# A helical minibinder against phosphoglycerate mutase

Target, phosphoglycerate mutase from the Patescibacteria group (possibly a single domain): MNIYLVRHTHYANPENIYAFRLPLRLSQEGEQHAQRIGKWFAENKLQKLPIYTSPITRCIQTAEIIAAYTGSTVKTDERLIEVFAPSLQGKPQPAETPWKVEEDDASRESRQSILRRILNIYNEKATQGNDCILVSHGEPLTVLYHYLSSERLPKYLWGPENNENIINRGEIVRIELKNNRIRSTSRIKV

Starting binder, 84 residues: QAVSASPEMNEIAIGLFDLEMKRRKAEDESDEAVEEADEAMLEYIAEQAKKYGLDEDEMRSLIRFFFGEAEADELLEKLKKLLQ

In silico complex, binder last:
């Protein structure tokens, strides 16, 4: 069986702020990218896979655009939500290295909380044995992917585009399972 | 290659994040502080391996996730000695 992880595509951020849980909408580029993702699923005979998505606007939009090509159901699941980071949310990003954030702020969601909730939904779907698509954000998916792949967790969980140490926007990760064990992982860019 | 995602393994990995955070802070202090943090993480893995009966592949997966592939064989041998 397969579980597909998808990071939402590019979103409009003219104010250049830390989005986190804010309801920023996909950009035109992001919508076109989500269409390419939906076409990829349809062309690979992956129709009607149920889609579970973060309740954040950009993830819902990504999921709904994919579903238009695949005929899938779309359901929100709170376990897929973005990192809670209230001290940064809505603040302007610095010109350089906005991903280099301090994580020991007591108000910020911990990496333990992220891994616990993202593993909870992943393991639930893996146990059910039905192929599905999970749409989420960079930090949750990067933590999950590195854990499942037994690859060193990077110091920063997001970064510039085309960074191989993180799950990039619009990237598809296929997790192949056999006998409740991960047989392979692959990263797909469309 | 990949480890089974058992509830025990998931809880062990989650418990290691507190120690990993201390390691990340130790990187700003000294090489000695980093080594102490690494030793604490290995001791925790050894304790959990005894408690839950982790096999070699499970221990290697935890080591790879927190320390990386390059040192995995060396650290696994060190871990096996802690278990003796």
């Amino acid at each position: 069986m397969n579980i597909y992880l998808v990071r939402h595509t590019h979103y409009a951020n003219p104010e250049n702020i830390y989005a986190f849980r804010l309801p920023l909408r996909l950009s035109q580029e992001g919508e076109q990218h989500a269409q390419r993702i939906g076409k990829w699923f349809a062309e690979n005979k992956l129709q009607k896979l149920p889609i579970y998505t973060s309740p954040i606007t950009r993830c819902i939009q990504t999921a709904e655009i994919i579903a238009a090509y695949t005929g899938s159901t779309v359901k929100t699941d709170e376990r897929l939500i973005e990192v809670f980071a209230p001290s940064l949310q809505g603040k302007p990003q610095p010109a350089e290295t906005p991903w280099k954030v301090e994580e020991d702020d007591a108000s910020r969601e911990s990496r333990q909380s992220i891994l616990r909730r993202i593993l909870n939904i992943y393991n639930e779907k893996a146990t059910q044995g039905n192929d599905c698509i999970l749409v989420s954000h960079g930090e949750p998916l990067t933590v999950l992917y590195h854990y499942l792949s037994s690859e060193r967790l990077p110091k920063y969980l997001w970064g510039p585009e085309n960074n191989e140490n993180i799950i990039n926007r619009g990237e598809i990760v296929r997790i192949e399972l056999k006998n409740n064990r991960i047989r392979s992982t692959s990263r797909i860019k469309v | 290659q990949a480890v089974s995602a058992s509830p025990e393994m998931n809880e062990i990995a989650i418990g290691l994040f507190d120690l990993e955070m201390k390691r990340r802070k130790a990187e700003d202090e000294s090489d000695e502080a980093v080594e102490e943090a690494d030793e604490a993480m290995l001791e925790y893995i050894a304790e959990q391996a005894k408690k839950y009966g982790l096999d070699e592949d499970e221990m290697r997966s935890l080591i790879r996730f927190f320390f990386g592939e390059a040192e995995a064989d060396e650290l696994l041998e060190k871990l096996k000695k802690l278990l003796q």

The site combines helical target residues, including R111, Q112, L115, R116 and Y147, with a loop running from S150 to K155 and a strand carrying R181 and I182. The binder meets it with its N-terminal loop and its first and third helices.

All structures and outcomes here are computed, and none has been tested by experiment. Each variant is built on the reference, the best design so far, and compared with it.

## 1. Positions 5, 13 and 24

The binder changes from A to Q at position 5, A to I at 13 and R to Y at 24. A5 grazes target N123, and A13 rests on target Y147. R24 forms a salt bridge with target E103 and a hydrogen bond to the K155 backbone, close to the like-charged R111.

Our model suggests that these mutations severely hinder recognition. No reliable pose emerges, so there are no new contacts to explain the result.

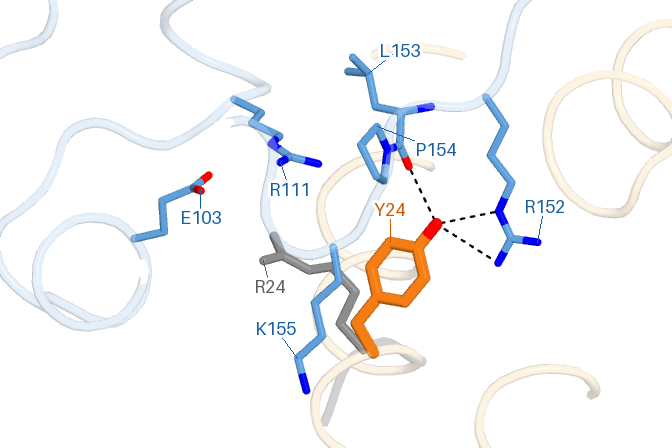
R to Y at 24 near target E103, R111 and K155, with the old side chain gray, the new one orange and target residues blue. These views use one predicted model apiece and draw its polar contacts as dashes; the text goes by what most predictions agree on, which may be fewer bonds.

## 2. Positions 17, 24 and 55

This variant carries F to M at position 17, R to Y at 24 and D to S at 55. F17 lies against target R111, Q112, L115 and L153, R24 pairs with target E103, and D55 has no stable contact.

Predicted affinity turns out lower. M17 misses target L153, Y24 gives up the salt bridge to lean on target K155, and S55 stays unengaged. Several polar links elsewhere also disappear, and no single mutation can be blamed.

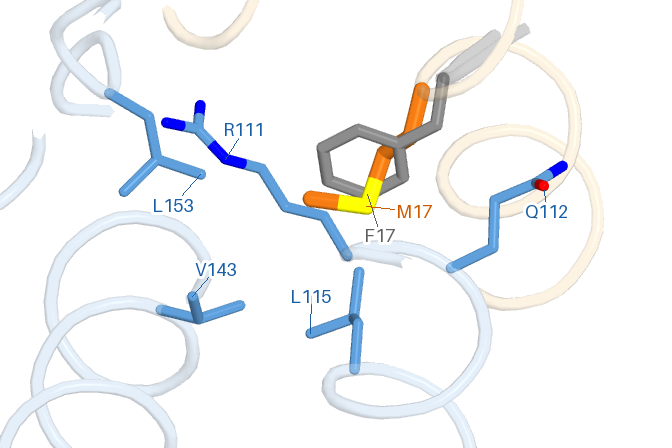
F to M at 17 among target R111, Q112, L115 and L153.

## 3. Positions 24, 65 and 68

The mutations are R to K at position 24, F to Y at 65 and G to E at 68. Besides the R24 salt bridge, this involves F65, which nestles against target H146, Y147 and L153 and shares a backbone hydrogen bond with L153. G68 skims target R152.

The prediction flags a possible affinity loss. The binder shifts: K24 only brushes target Q112, Y65 retains just Y147, and E68 finds no partner. The added hydroxyl may suit the largely nonpolar site at 65 poorly, and keeping a positive charge at 24 does not preserve the bridge here.

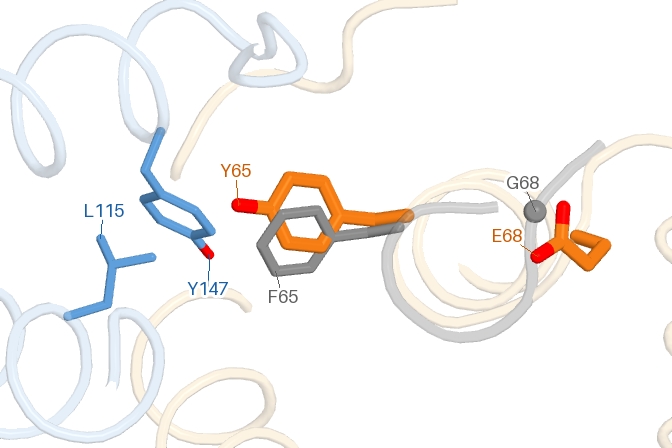
F to Y at 65 and G to E at 68, with target L115 and Y147 and the old binder overlaid on the new pose.

## 4. Position 24

R to Y at position 24 now appears alone, replacing the partner of target E103.

Predicted binding moves downward. Y24 lies on target K155 and hydrogen-bonds to the L153 backbone, but the salt bridges from binder K25 and E27 vanish along with that of R24. An aromatic ring apparently cannot make up for this charge pairing.

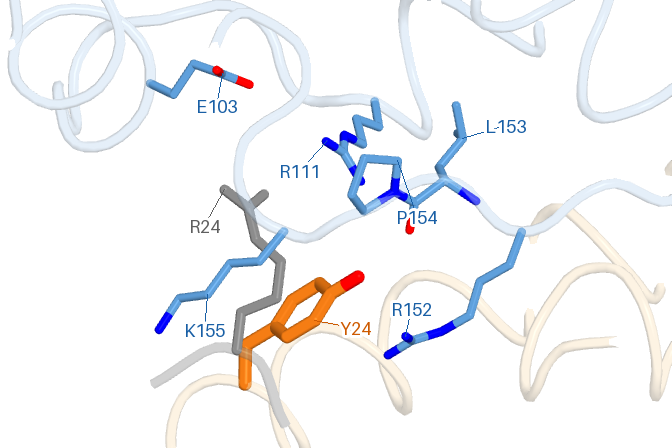
R to Y at 24 near target E103, L153 and K155.

## 5. Positions 2, 17 and 24

A to E at position 2 and F to L at 17 join R to Y at 24. A2 touches target I182 and makes a backbone hydrogen bond to R181. F17 reaches from target R111 to L153, and R24 bridges to E103.

The computed effect on binding is unfavorable. E2 rests on target R181, L17 falls short of L153, and Y24 again settles on K155. Since Y24 is unfavorable alone, the result says little about the other two mutations.

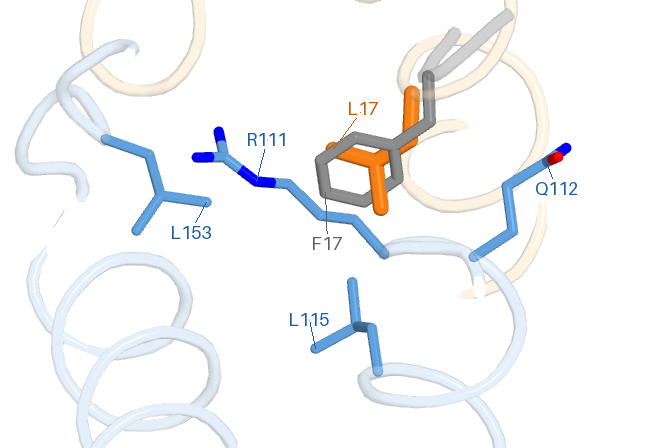
F to L at 17 beside target R111, Q112, L115 and L153.

## 6. Position 21

The mutation is M to D at position 21, where the methionine lies against target E103.

The variant's predicted engagement with the target fades. D21 holds no lasting contact, and binder R64 loses its backbone hydrogen bond to target R152. Aspartate is short, charged and a poor helix former, so it may unsettle the first helix.

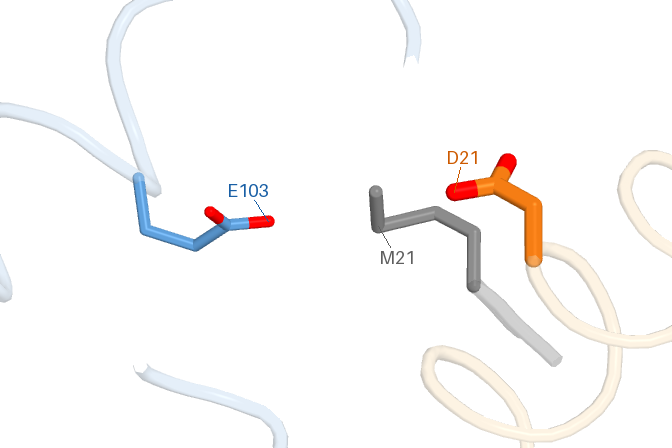
M to D at 21 beside target E103.

## 7. Positions 25, 61 and 68

This variant combines K to N at position 25, S to H at 61 and G to W at 68. K25 forms a salt bridge with target D104, S61 hydrogen-bonds to target S150, and G68 is just within reach of target R152.

Our model suggests that the combination hinders recognition. H61 keeps the S150 bond and adds target Y147 and L148, while W68 covers R152. However, N25 disengages, and binder I14, D18 and E27 each lose a contact. Gains around the third helix seem not to repay losses along the first.

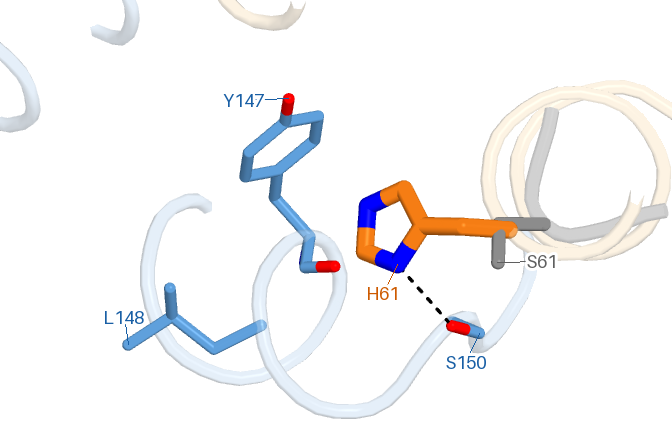
S to H at 61 with target Y147, L148 and S150.

## 8. Positions 2, 18 and 25

The binder changes from A to P at position 2, D to K at 18 and K to T at 25. The original residues bond to target R181, Q112 and D104, respectively.

Affinity is predicted to be lower. P2 and T25 have no steady partners, and K18 hardly reaches Q112. Three polar links go unreplaced, which plausibly accounts for the decline.

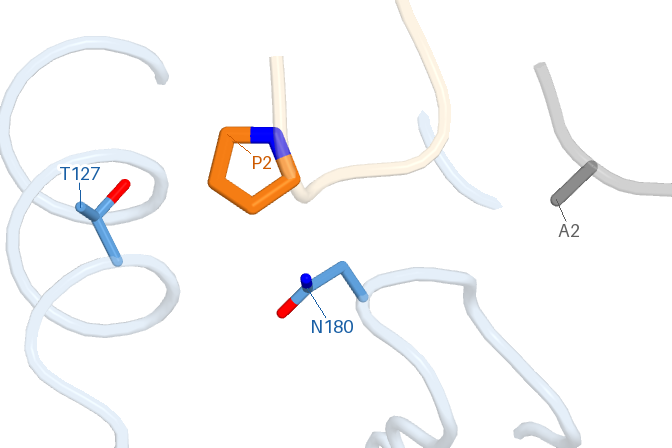
A to P at 2, with target T127 and N180 and the old binder overlaid on the new pose.

## 9. Position 5

The mutation is A to F at position 5, in the N-terminal loop, where alanine makes only glancing contact with target N123.

The prediction flags a possible affinity gain, and this variant becomes the reference. F5 fits against target Y147, L148 and I182, and binder V3 gains a backbone hydrogen bond with I182. The ring probably covers a hydrophobic patch that alanine cannot reach, outweighing the lost salt bridges of binder K25 and E27.

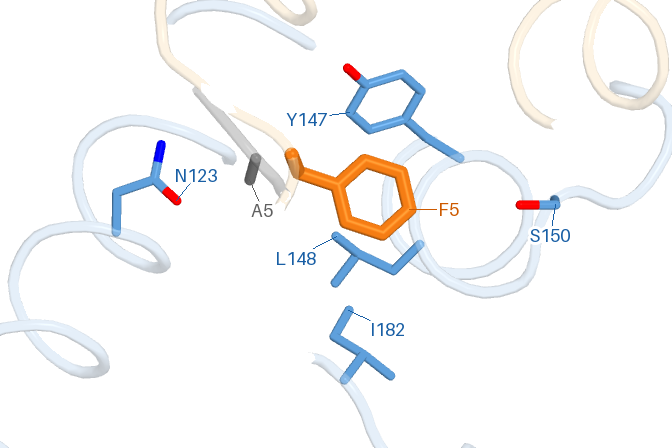
A to F at 5 among target Y147, L148 and I182.

## 10. Positions 2, 4 and 17

With F5 in place, the mutations are A to E at position 2, S to N at 4 and F to L at 17. A2 contacts target R181 through packing and a backbone hydrogen bond, S4 grazes target N180 and R181, and F17 spans target R111, Q112, L115 and L153.

Predicted binding moves upward, and all three mutations pass into the new reference. E2 and N4 both lie against R181, while L17 keeps every partner except L153. Binder E20 gains a salt bridge to target R111, R24 packs against that arginine, and I14 gains a backbone hydrogen bond to Q112 as D18 loses its own bond there. The smaller leucine may let the helix settle differently, although none of the three is tested alone.

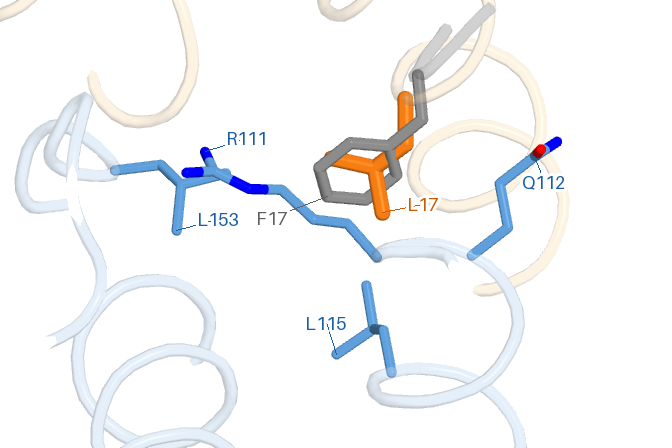
F to L at 17 with target R111, Q112, L115 and L153.

## 11. Position 20

E to Y at position 20 replaces the glutamate paired with target R111.

The modelled effect on binding is unfavorable. The binder adopts a different pose, with Y20 against target L22 and Q89 and hydrogen-bonded to the Q89 backbone. This suggests that the negative charge helps hold the helix at its original site.

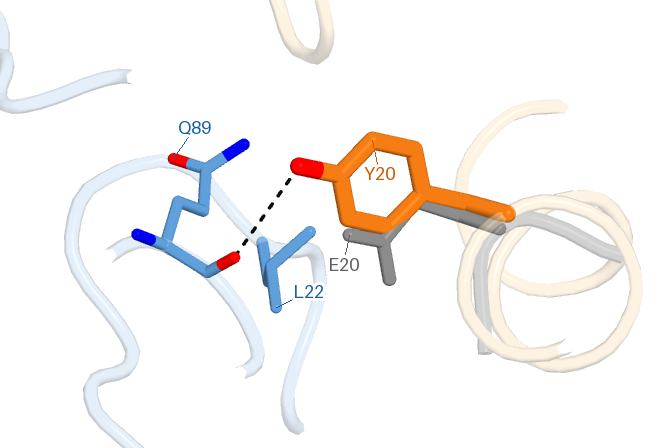
E to Y at 20, with target L22 and Q89 and the old binder overlaid on the new pose.

## 12. Positions 14, 15 and 68

The variant carries I to F at position 14, G to A at 15 and G to N at 68. I14 sits on target Q112, L115 and R116, while the glycines skim target Q112 and R152, respectively.

Engagement with the target is expected to weaken. F14 extends to target L119, A15 remains marginal, and N68 hydrogen-bonds to R152. Yet binder F5 loses L148 and I182, and S61 loses S150. The bulkier ring at 14 may displace those contacts, though its effect is not isolated.

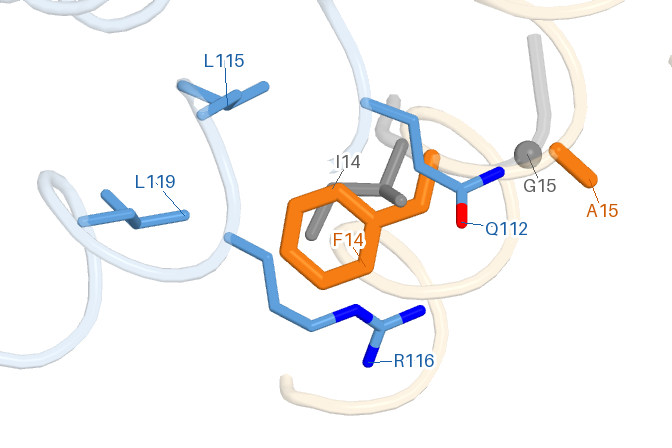
I to F at 14 and G to A at 15 near target Q112, L115, R116 and L119.

## 13. Positions 4, 10 and 24

The mutations are N to S at position 4, N to S at 10 and R to F at 24. N4 touches target R181, and N10 contacts target L119 and hydrogen-bonds to Y147. R24 pairs with target E103 and lies along R111.

Our model suggests that this set greatly hinders recognition. S4 keeps R181 and S10 still bonds to Y147, but L119 is released, F24 turns to target K155, and binder F5 slips off L148 and I182. Losing R24 probably contributes, as in variant 4.

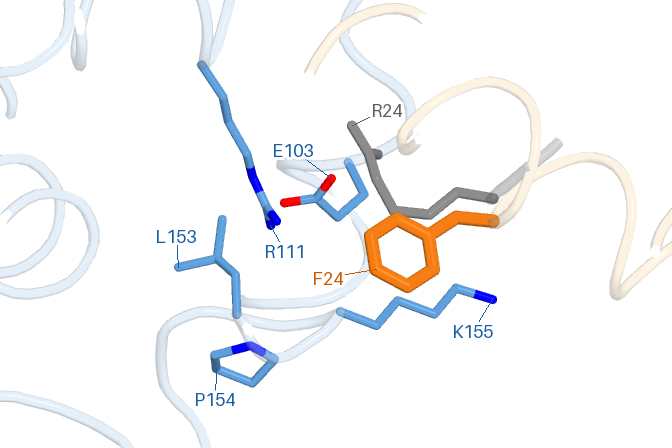
R to F at 24 near target E103, R111 and K155.

## 14. Position 21

M to D at position 21 returns on the current reference, where M21 has no stable target contact.

Predicted affinity turns out much lower. D21 is also unengaged, but the R24 salt bridge disappears, as do the backbone bonds from binder R64 and F65 to target R152 and L153. As in variant 6, an indirect effect on the binder's shape is plausible.

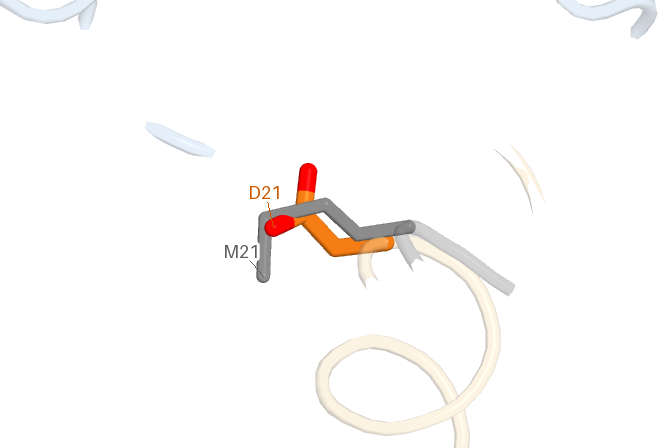
M to D at 21, with no target residue near enough to draw.

## 15. Position 23

The mutation is R to Y at position 23, where the arginine sits near the like-charged target R152.

The prediction flags a large affinity loss. Y23 makes no lasting contact, and binder E20 and R24 both let go of target R111. Relieving an apparent repulsion does not help, and the local contacts do not explain why.

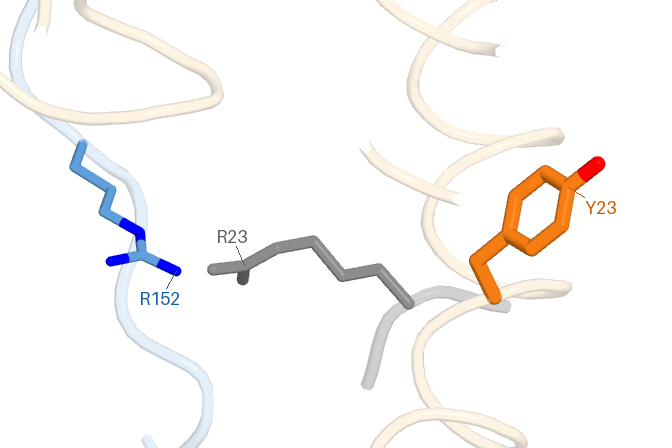
R to Y at 23 near target R152.

## 16. Positions 3, 64 and 66

The binder changes from V to W at position 3, R to Q at 64 and F to E at 66. V3 brushes target R181 and I182, R64 rests on target S150 and shares a backbone hydrogen bond with R152, and F66 grazes R152.

Predicted binding moves sharply downward. W3 hardly touches I182, Q64 bonds to the S150 backbone in place of R152, and E66 makes a backbone hydrogen bond to R152. Binder E20 and R24 again lose R111. Replacing F66 with a charge may disturb the binder's own packing, but the three effects cannot be separated.

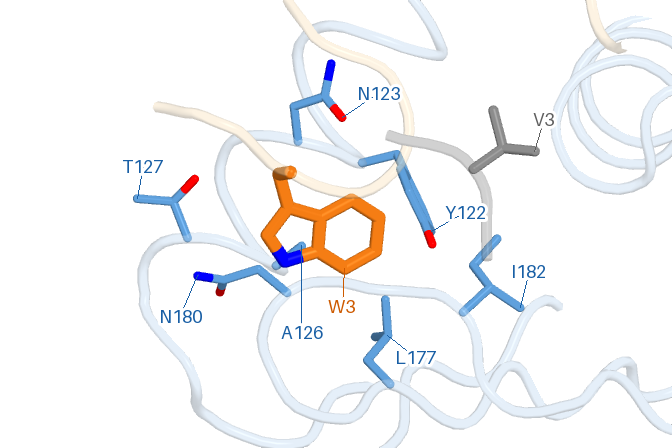
V to W at 3 near target N123, N180 and I182, with the old binder overlaid on the new pose.

## The resulting design

The best design overall is variant 10: QEVNFSPEMNEIAIGLLDLEMKRRKAEDESDEAVEEADEAMLEYIAEQAKKYGLDEDEMRSLIRFFFGEAEADELLEKLKKLLQ

It carries A to E at position 2, S to N at 4, A to F at 5 and F to L at 17. Its interface is confidently modelled, and it is predicted to bind far better than the starting design.

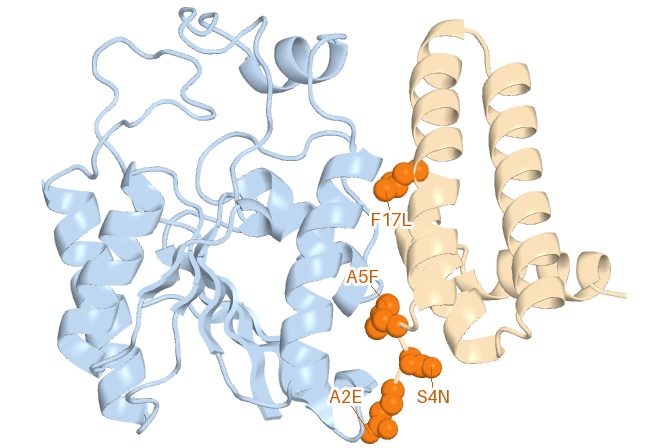
The final complex, with the target pale blue, the binder pale orange and the mutated side chains as orange spheres.

## What the target wants

The predictions favor an aromatic ring at binder position 5, against target Y147, L148 and I182, the only gain traced to a single mutation. They also favor N10 bonded to target Y147 and medium-sized hydrophobic residues at 14 and 17 over target L115. On the third helix, S61, R64 and F65 hold the target loop from S150 to L153, partly through backbone hydrogen bonds.

Around this core, the preferred design pairs binder E11, E20, R24 and E27 with target R116, R111, E103 and K155, respectively. The predictions argue against tyrosine at 20, 23 or 24 and aspartate at 21, even where the original residue seems to contribute little. Added bulk deserves caution whenever its new contacts come at the expense of established ones.